Antibody Fv mutants against single-stranded DNA-binding protein

The target was single-stranded DNA-binding protein: MNETMVCAVGRVATQPVYREMASGPSARFRLAVTARYWDREKNMWTDGHTNFFTVWANRQLATNTAASLTVGEPVIVQGRLKVRTDVREGQSWTSADIDAVAIGHDLAWGTSAFRRRGKPETAPAPAQPEPNWETTQEGSSSPMDAPAQQPPEAAVLT

The starting Fv, numbered sequentially along each chain, was: VH: EVQLVQSGAEVKKPGSSVKVSCKASGYTFNFLSVHWVRQAPGQGLEWIGEIILHNDKTNYNQKFKDRATLTVDKSTSTAYMELSSLRSEDTAVYYCAREYFDYGGVISSVIWGQGTLVTVSS VL: DIQMTQSPSSVSASVGDRVTITCKASQGINNQLAWYQQKPGKSPKLLIYAASNLASGVPSRFSDSGSGTDFTLTISSLQPEDFATYFCQQHYSSPVTFGGGTKVEIK

In silico complex, binder last:
């Protein structure tokens, strides 16, 4: 297996386009990766070349991408690089695509709130905060959600 | 300026097949997908399917799944739609439409071919 | 399949009139709605994508409003070049589907 794995750090350049396809959910957006360098003569950081990538997300990553990202947001994309060349009337054009494995906000530039994906059958807004930490066991972080009274139900919101 | 140029009009007998081509010419963009849509005389638009250029995956309208085949020849930048087992109700103008990012890579758009009239008659 | 119900099927109007065209999806489409203009013998032309964005070169007299399942195309002041048939289109779910069209005719 000779896949080219990349980690690209940049900004969302186009609003993610989400689609329900026969093969499952799909989302795509453009990622702008701009090199910056220190210009010693100007004594300042200077923008260099910008590479554009088309980022493709499938299945649950597509759904989460469309729900989480908007234009201008700083992101890190890890995935498989695919470079393709199209020929048209003697001209060749090259595109760079990333089949994303993981996408996240770049926390060097801001904060993020993690929300665990709920199933469609999840209860309407529960009466208490949802403890959605990665290290939380399958149970609630608050066993007190089942008091002697009627316990709150985890119902699906549609 | 980019144009999508489709193959010329065709007259076909019932039961035969037709293969319509769609070639991009002029200034190029990063095309994302090619869609095929038809319009029967005096009627609305009906989606046949699409091919995603990144991975060559196809999605077909179920109505056409058994009869339509979408392909792309990347060496000539030409998309093809083949429709088999033609019937008189397949008489329509067939359009290709391509999604793309423009120069600069941040604006998505759609450009349409001029259409190809396919007439199915005995 | 998501059905796109467009109304009215035709409108007779004069230059300068405000024209509204409605489009209703049979289920939510996450604002993945486009509007097309088509003149006789021509291919469709994109006017509005993602429910609110004007395509390049489209005059500001064209606008969309609505969300969820109900969308409205508005031409604020009809011009002679606007006499055409208009289609809405969803691309949220496969198959892609179109409204039945609205023919805008000169009165």
């Amino acid at each position: 297996m000779n896949e080219t794995m990349v980690c690209a750090v940049g900004r969302v350049a186009t609003q993610p386009v989400y689609r329900e396809m026969a093969s499952g959910p799909s989302a795509r957006f453009r990622l702008a990766v701009t090199a910056r360098y220190w210009d010693r003569e100007k004594n300042m950081w200077t923008d260099g070349h910008t590479n554009f990538f088309t980022v493709w997300a499938n299945r649950q990553l597509a759904t989460n991408t469309a729900a989480s990202l908007t234009v201008g947001e700083p992101v890190i994309v890890q995935g498989r690089l695919k470079v393709r060349t199209d020929v048209r009337e003697g001209q060749s054009w090259t595109s760079a695509d990333i089949d994303a494995v993981a996408i996240g906000h770049d926390l060097a530039w801001g904060t993020s709130a993690f929300r665990r994906r709920g199933k469609p059958e999840t209860a309407p807004a529960p009466a208490q905060p949802e403890p959605n930490w990665e290290t939380t066991q399958e149970g609630s972080s608050s066993p007190m959600d089942a008091p002697a009274q009627q316990p709150p139900e985890a119902a699906v919101l549609t | 300026e980019v144009q999508l140029v489709q193959s010329g009009a065709e007259v076909k007998k019932p039961g035969s097949s037709v293969k319509v081509s769609c070639k991009a010419s002029g200034y190029t963009f990063n095309f994302l997908s090619v869609h095929w849509v038809r319009q029967a005389p005096g009627q609305g638009l009906e989606w046949i399917g699409e091919i995603i250029l990144h991975n060559d995956k196809t999605n077909y309208n179920q109505k056409f799944k058994d009869r339509a085949t979408l392909t792309v020849d990347k060496s000539t930048s030409t998309a093809y739609m083949e429709l088999s087992s033609l019937r008189s109700e397949d008489t329509a103008v067939y359009y290709c439409a391509r999604e793309y990012f423009d120069y600069g890579g941040v604006i998505s758009s759609v450009i349409w071919g001029q259409g190809t009239l396919v007439t199915v008659s005995s | 399949d998501i059905q796109m119900t467009q109304s009215p099927s035709s409108v007779s109007a004069s230059v300068g009139d405000r024209v509204t065209i409605t489009c209703k999806a049979s289920q939510g489409i996450n604002n993945q709605l486009a509007w097309y203009q088509q003149k006789p013998g021509k291919s469709p032309k994109l006017l509005i994508y993602a429910a609110s964005n004007l395509a390049s070169g489209v005059p500001s007299r064209f606008s969309d409003s609505g969300s969820g399942t109900d969308f409205t195309l508005t031409i604020s002041s009809l011009q002679p070049e606007d006499f055409a048939t208009y289609f809405c289109q969803q691309h949220y779910s496969s198959p892609v589907t179109f409204g039945g069209g609205t023919k805008v005719e000169i009165k």

All structures and binding effects here were predicted by computation, and only experiments could confirm them.

1. The first mutant changed heavy Phe29 to Arg, heavy Ser108 to Asp and light Tyr92 to Arg, and it ranked about level with its parent, the starting design. Heavy Asp108 made a new salt bridge to target Arg28, but the pose shifted, and light positions 92 and 94 lost their backbone hydrogen bonds to target Glu20. Gain and loss may have cancelled, and the parent stayed.

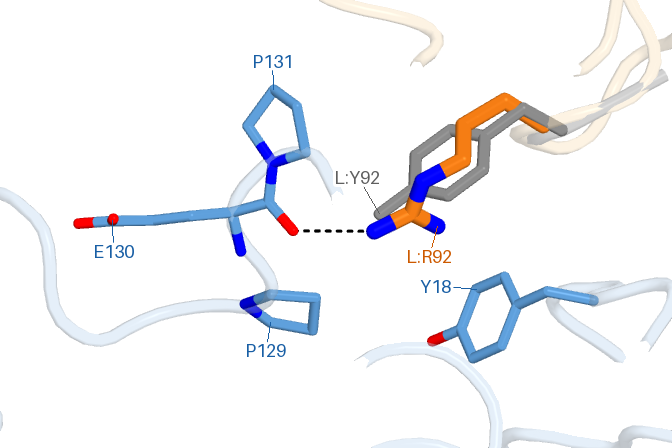
Light Tyr92 to Arg, with the old binder laid onto the new pose, the old side chain gray, the new one orange, and target Tyr18, Pro129, Glu130 and Pro131 blue. The close-ups each come from a single predicted structure, whose polar contacts are dashed; the text counts only contacts that most of the models share.

2. Changing light Tyr92 to Phe, Ser93 to Thr and Ser94 to Lys gave a mutant that scored far below the parent. This loop had lain against target Tyr18 and paired its backbone with target Glu20. The mutant could not be placed reliably, so the loss could not be traced to one substitution.

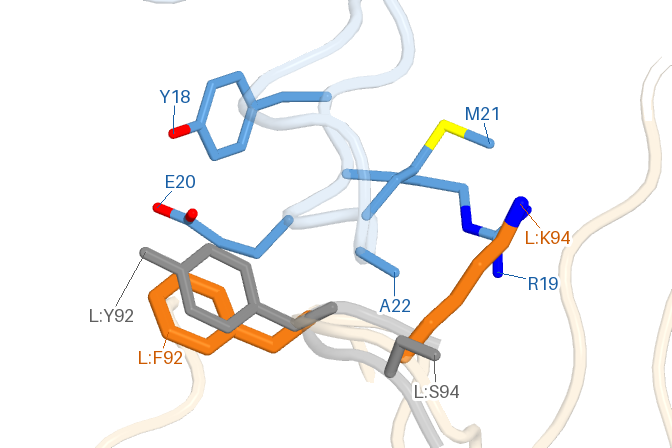
Light Ser94 to Lys and Tyr92 to Phe, laid onto the parent's pose beside target Tyr18 through Ala22.

3. With heavy Asn30 to Ile, Gly105 to Asp and Ser108 to Asp, the mutant ranked higher and became the parent. Heavy Ile30 settled against target Ser95, which the asparagine had only grazed, and heavy Asp108 gained a salt bridge to target Arg28 and a hydrogen bond to target Thr14. Heavy Asp105 lost the glycine's backbone hydrogen bond to target Arg30. The gain belonged to the set as a whole.

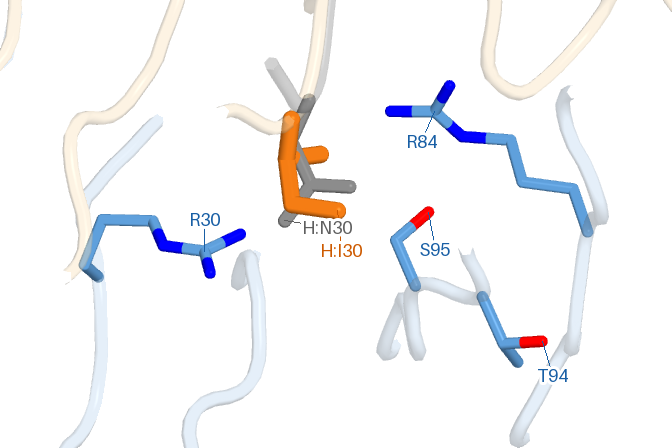
Heavy Asn30 to Ile, with target Arg30, Arg84, Thr94 and Ser95.

4. Next, heavy Ile30 went back to Asn, heavy Asp105 back to Gly, and light Asn30 to Arg. This mutant ranked far lower. In the parent, heavy Ile30 had rested on target Ser95, light Asn30 had brushed target Tyr18, and heavy Asp105 had lacked a lasting partner. No dependable pose emerged to show what replaced those contacts.

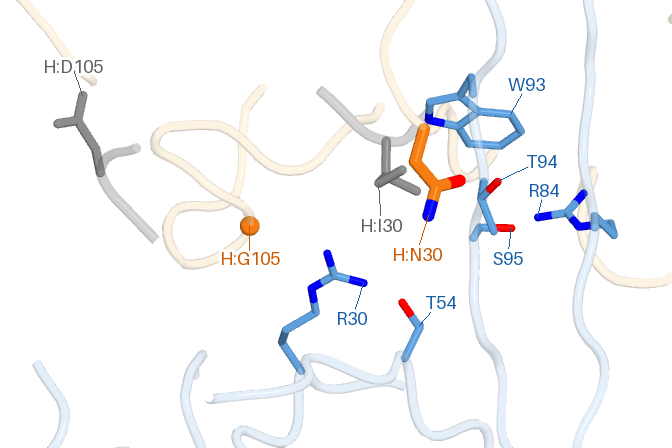
Heavy Ile30 to Asn and Asp105 to Gly, with target residues including Arg30, Trp93 and Ser95.

5. Heavy Asp105 to Gly, on its own, scored above the parent and was carried forward. The backbone hydrogen bond to target Arg30 returned, perhaps because glycine allows backbone shapes that larger residues resist. This suggested that the previous mutant had suffered from losing heavy Ile30, gaining light Arg30, or both.

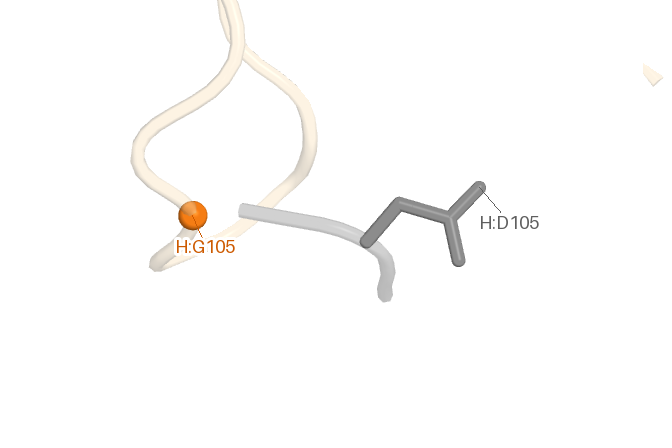
Heavy Asp105 to Gly, with the old binder laid onto the new pose and no target residue near enough to draw.

6. Heavy Phe29 to Glu, Glu50 to Gln and His54 to Gln together ranked far below the parent. Heavy Glu50 had formed a salt bridge with target Arg19, heavy His54 had leaned on target Trp56 and hydrogen-bonded to target Asp99, and the heavy Phe29 backbone had bonded to target Arg88. Glutamine offers neither the charge nor the ring, a plausible cost, though the mutant's placement was too uncertain to check.

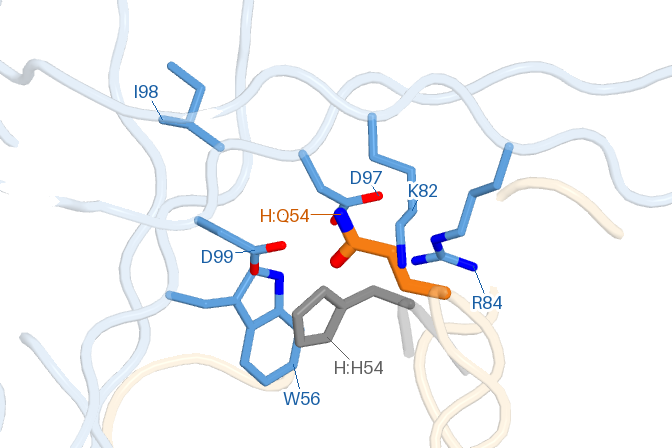
Heavy His54 to Gln, laid onto the parent's pose near target Trp56, Lys82, Arg84, Asp97 and Asp99.

7. A mutant pairing heavy Leu32 to Phe with light Ser93 to Gly scored far below the parent. Heavy Phe32 kept the leucine's contact with target Arg28 and also reached target Trp56, while light position 93 remained marginal. Elsewhere, heavy Gly105 lost its bond to target Arg30. The larger ring may have displaced neighboring loops, or the new glycine may have loosened the light loop.

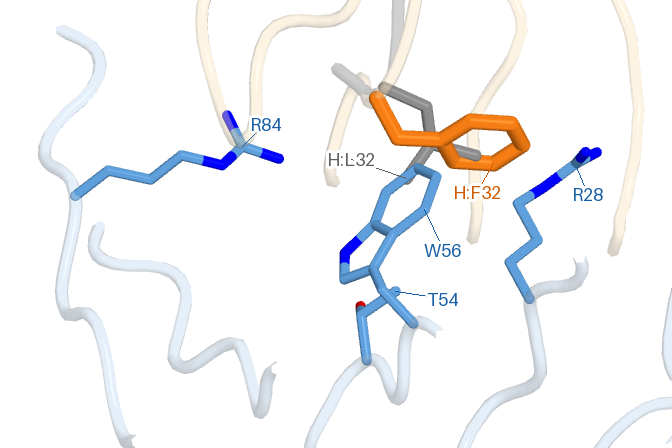
Heavy Leu32 to Phe, among target Arg28, Thr54, Trp56 and Arg84.

8. Light Tyr49 to Ala and Tyr92 to Arg ranked higher together, and both passed into the new parent. Light position 49 had no stable target contact either way. Light Arg92 stayed against target Tyr18 and kept the backbone bond to target Glu20, though it no longer packed there. Farther off, heavy His54 gained a hydrogen bond to target Asp97, and heavy Glu99 regained a salt bridge to target Arg28. The benefit may have been indirect, and neither substitution was tested alone.

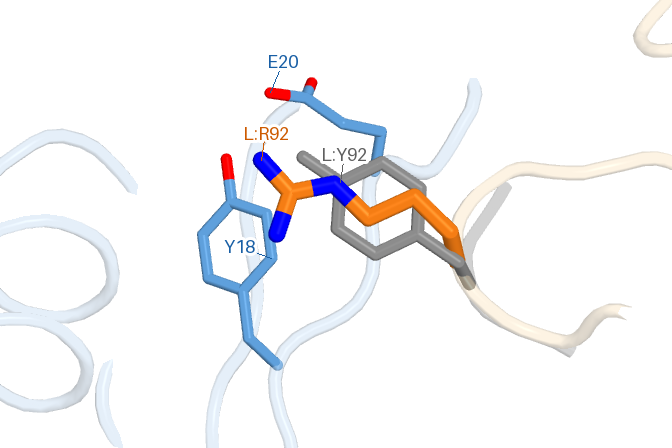
Light Tyr92 to Arg, beside target Tyr18 and Glu20.

9. When heavy Ile30 went to Asn, heavy Leu32 to Ile and light Arg92 to Tyr, the mutant ranked far lower. Heavy Asn30 only skimmed target Ser95, and light Tyr92 lacked the backbone bond to target Glu20 in this pose. Heavy Ile32 kept the leucine's partners, target Arg28 and Trp56. Looser packing at heavy position 30 would fit mutant 4 as well, but it was not isolated.

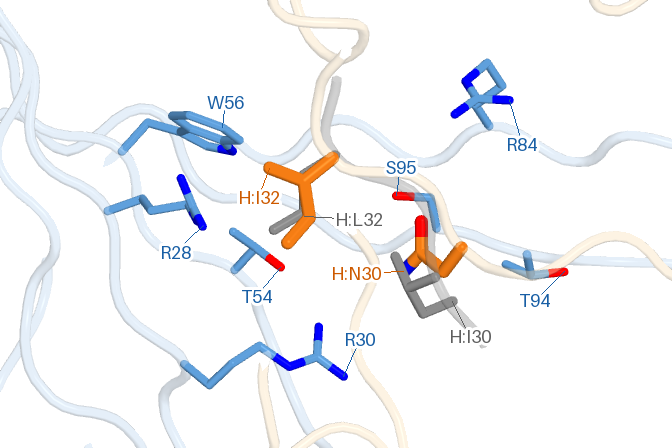
Heavy Leu32 to Ile and Ile30 to Asn, with target residues including Arg28, Trp56 and Ser95.

10. The single substitution of heavy Phe31 to Arg scored below the parent. The phenylalanine had lain against target Arg88 and bonded through its backbone to target Arg84. The arginine gave up both interactions and formed a salt bridge with target Asp86, but put its positive charge close to target Arg84. Repulsion and lost packing probably outweighed the new bridge.

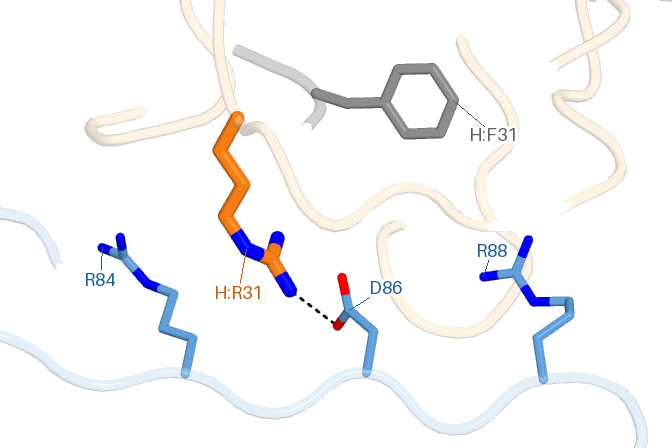
Heavy Phe31 to Arg, with target Arg84, Asp86 and Arg88.

11. Heavy Tyr103 to Glu, combined with light Arg92 to Tyr, ranked lower. Heavy Tyr103 had packed against target Trp93 and made hydrogen bonds with target Arg30 and Thr94, and the glutamate held none of these. Light Tyr92 actually added contact with target Glu20, so the missing heavy-chain tyrosine seemed the likelier cause.

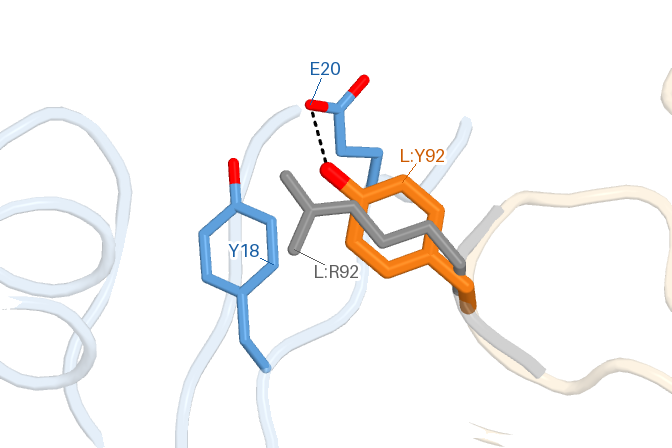
Light Arg92 to Tyr, beside target Tyr18 and Glu20.

12. Changing only heavy Leu53 to Ile left the mutant scoring below the parent. Both isomers merely brushed target Arg84, so the local contacts did not explain the result. Next door, heavy His54 lost its hydrogen bond to target Asp97, possibly because branching nearer the backbone nudged the loop.

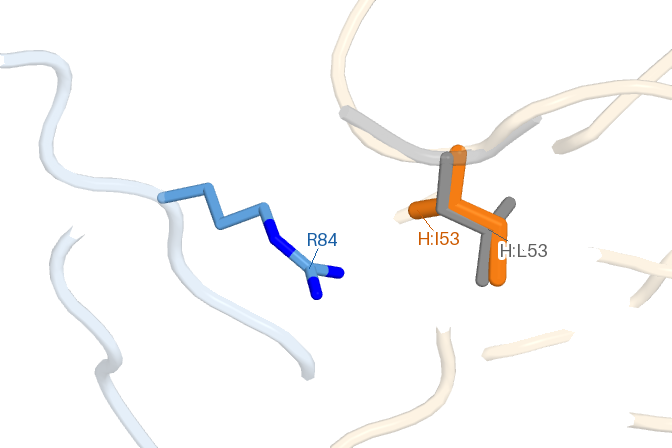
Heavy Leu53 to Ile, next to target Arg84.

13. The mutant carrying heavy Glu50 to Arg, Ile52 to Thr and Leu53 to Lys ranked far lower. It had no trustworthy pose, but the parent's contacts suggested reasons. The charge reversal removed the acid paired with target Arg19, threonine offered less nonpolar surface to target Met21 and Trp56, and lysine put a positive charge at a position near target Arg84.

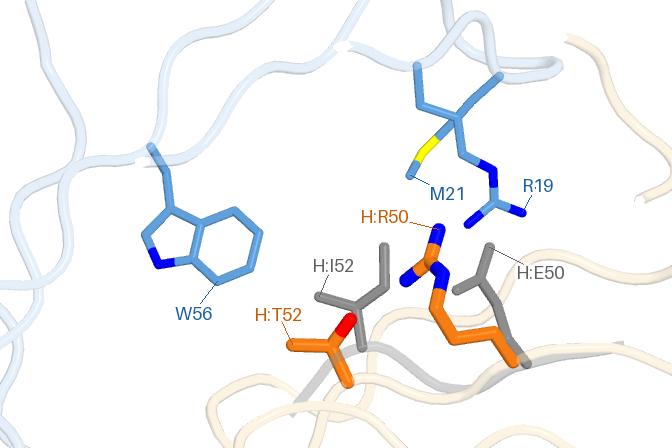
Heavy Glu50 to Arg and Ile52 to Thr, laid onto the parent's pose by target Arg19, Met21 and Trp56.

14. Heavy Ile52 to Val, heavy Gly105 to Gln and light Arg92 to Tyr scored far below the parent as a group. The shorter valine still met target Trp56 but no longer reached target Met21. The glutamine lost the glycine's faint contacts with target Arg30 and Phe52, and light Tyr92 lacked the backbone bond to target Glu20. Several small losses may have added up.

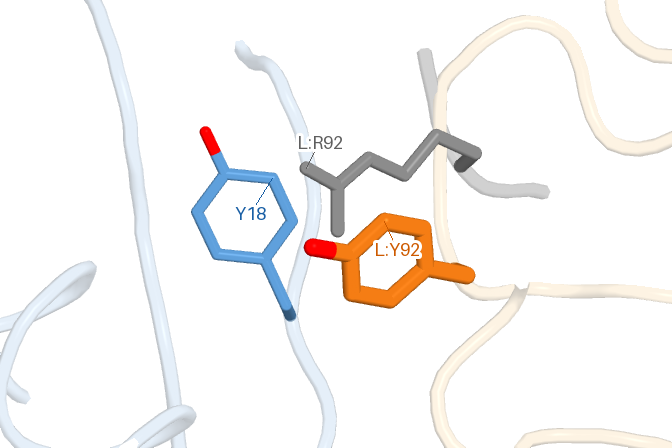
Light Arg92 to Tyr, next to target Tyr18.

15. With heavy Thr28 to Leu and His54 to Leu, the mutant ranked far lower. Heavy Thr28 had hardly reached target Trp93, whereas heavy His54 had nestled against target Trp56 and Lys82 and hydrogen-bonded to target Asp97 and Asp99. A leucine side chain cannot make such bonds, which made the histidine's loss the main suspect, although the mutant could not be positioned with any certainty.

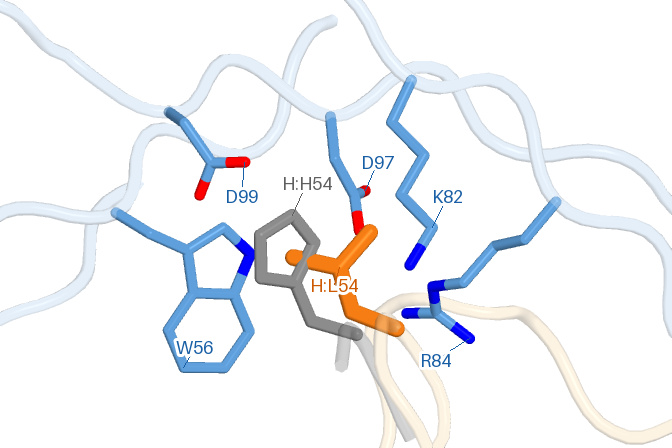
Heavy His54 to Leu, laid onto the parent's pose among target Trp56, Lys82, Arg84, Asp97 and Asp99.

16. Heavy Tyr27 to Arg scored about the same as the parent and was not kept. Both side chains lay against target Trp93. Arginine's flat, charged tip can cover an indole much as an aromatic ring does, which may explain the tolerance.

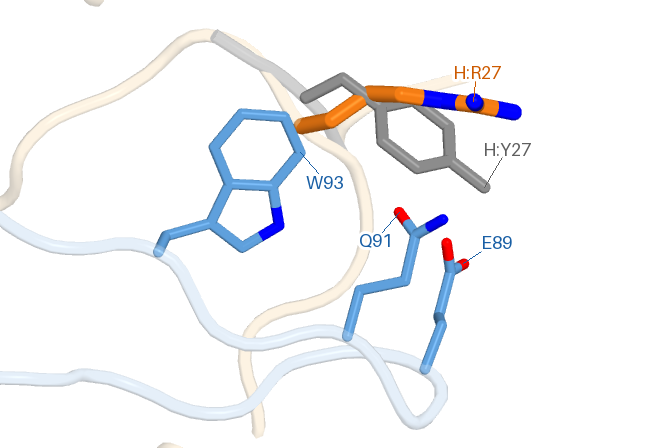
Heavy Tyr27 to Arg, with target Glu89, Gln91 and Trp93.

17. A mutant with heavy Tyr103 to Arg, heavy Gly105 to Asp and light Ser94 to Gly ranked lower. Heavy Arg103 only grazed target Trp93 and lost the tyrosine's hydrogen bonds, and heavy Asp105 again found no steady partner. Light Gly94 kept the backbone bond to target Glu20 but lacked the serine's bond to target Arg19. Any of these could have contributed.

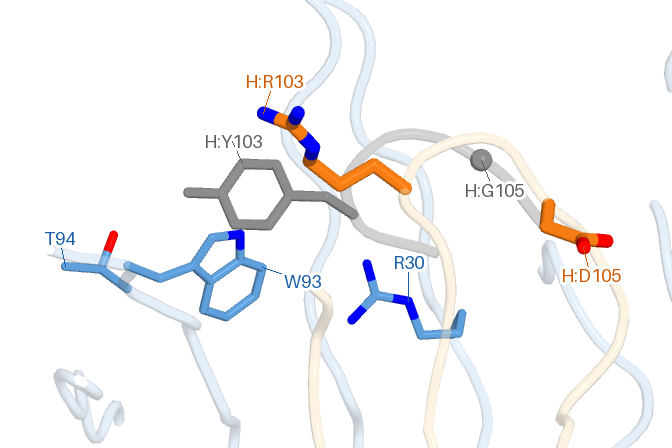
Heavy Tyr103 to Arg and Gly105 to Asp, with target Arg30, Trp93 and Thr94.

The best design overall was mutant 8, which carried heavy Asn30 to Ile, heavy Ser108 to Asp, light Tyr49 to Ala and light Tyr92 to Arg. It ranked far higher than the start, and its interface was predicted with moderate confidence.

Its sequence was: VH: EVQLVQSGAEVKKPGSSVKVSCKASGYTFIFLSVHWVRQAPGQGLEWIGEIILHNDKTNYNQKFKDRATLTVDKSTSTAYMELSSLRSEDTAVYYCAREYFDYGGVIDSVIWGQGTLVTVSS VL: DIQMTQSPSSVSASVGDRVTITCKASQGINNQLAWYQQKPGKSPKLLIAAASNLASGVPSRFSDSGSGTDFTLTISSLQPEDFATYFCQQHRSSPVTFGGGTKVEIK

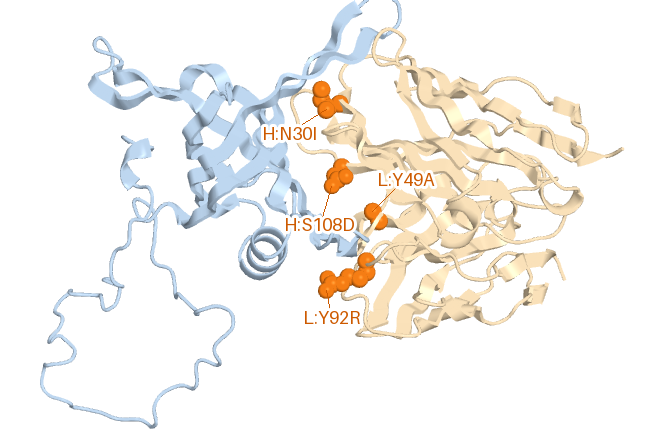
The whole final complex, with the target pale blue, the binder pale orange and the side chains that differ from the start as orange spheres.

The predictions favored a binder that met the target's arginines with well-placed acids: heavy Glu50 at target Arg19, and heavy Glu99 and Asp108 at target Arg28. They favored a ring able to hydrogen-bond at heavy position 54, where histidine sat among target Trp56, Asp97 and Asp99. Medium-sized aliphatic side chains supplied much of the packing, with heavy Ile30 on target Ser95, heavy Leu32 on target Arg28 and Trp56, and heavy Ile52 on target Met21 and Trp56. Aromatic residues suited heavy positions 31 and 103, facing target Arg88 and Trp93, while heavy position 27 accepted tyrosine or arginine. Light Arg92 and Ser94 held target Tyr18 through Glu20, largely by backbone pairing.

The clearest things to avoid, each isolated by a single substitution, were arginine at heavy position 31, isoleucine at heavy position 53 and aspartate in place of heavy Gly105. On the less direct evidence of combined substitutions, the predictions also disfavored removing the charge of heavy Glu50, shortening heavy Ile52, or replacing heavy Ile30, Leu32, His54 or Tyr103.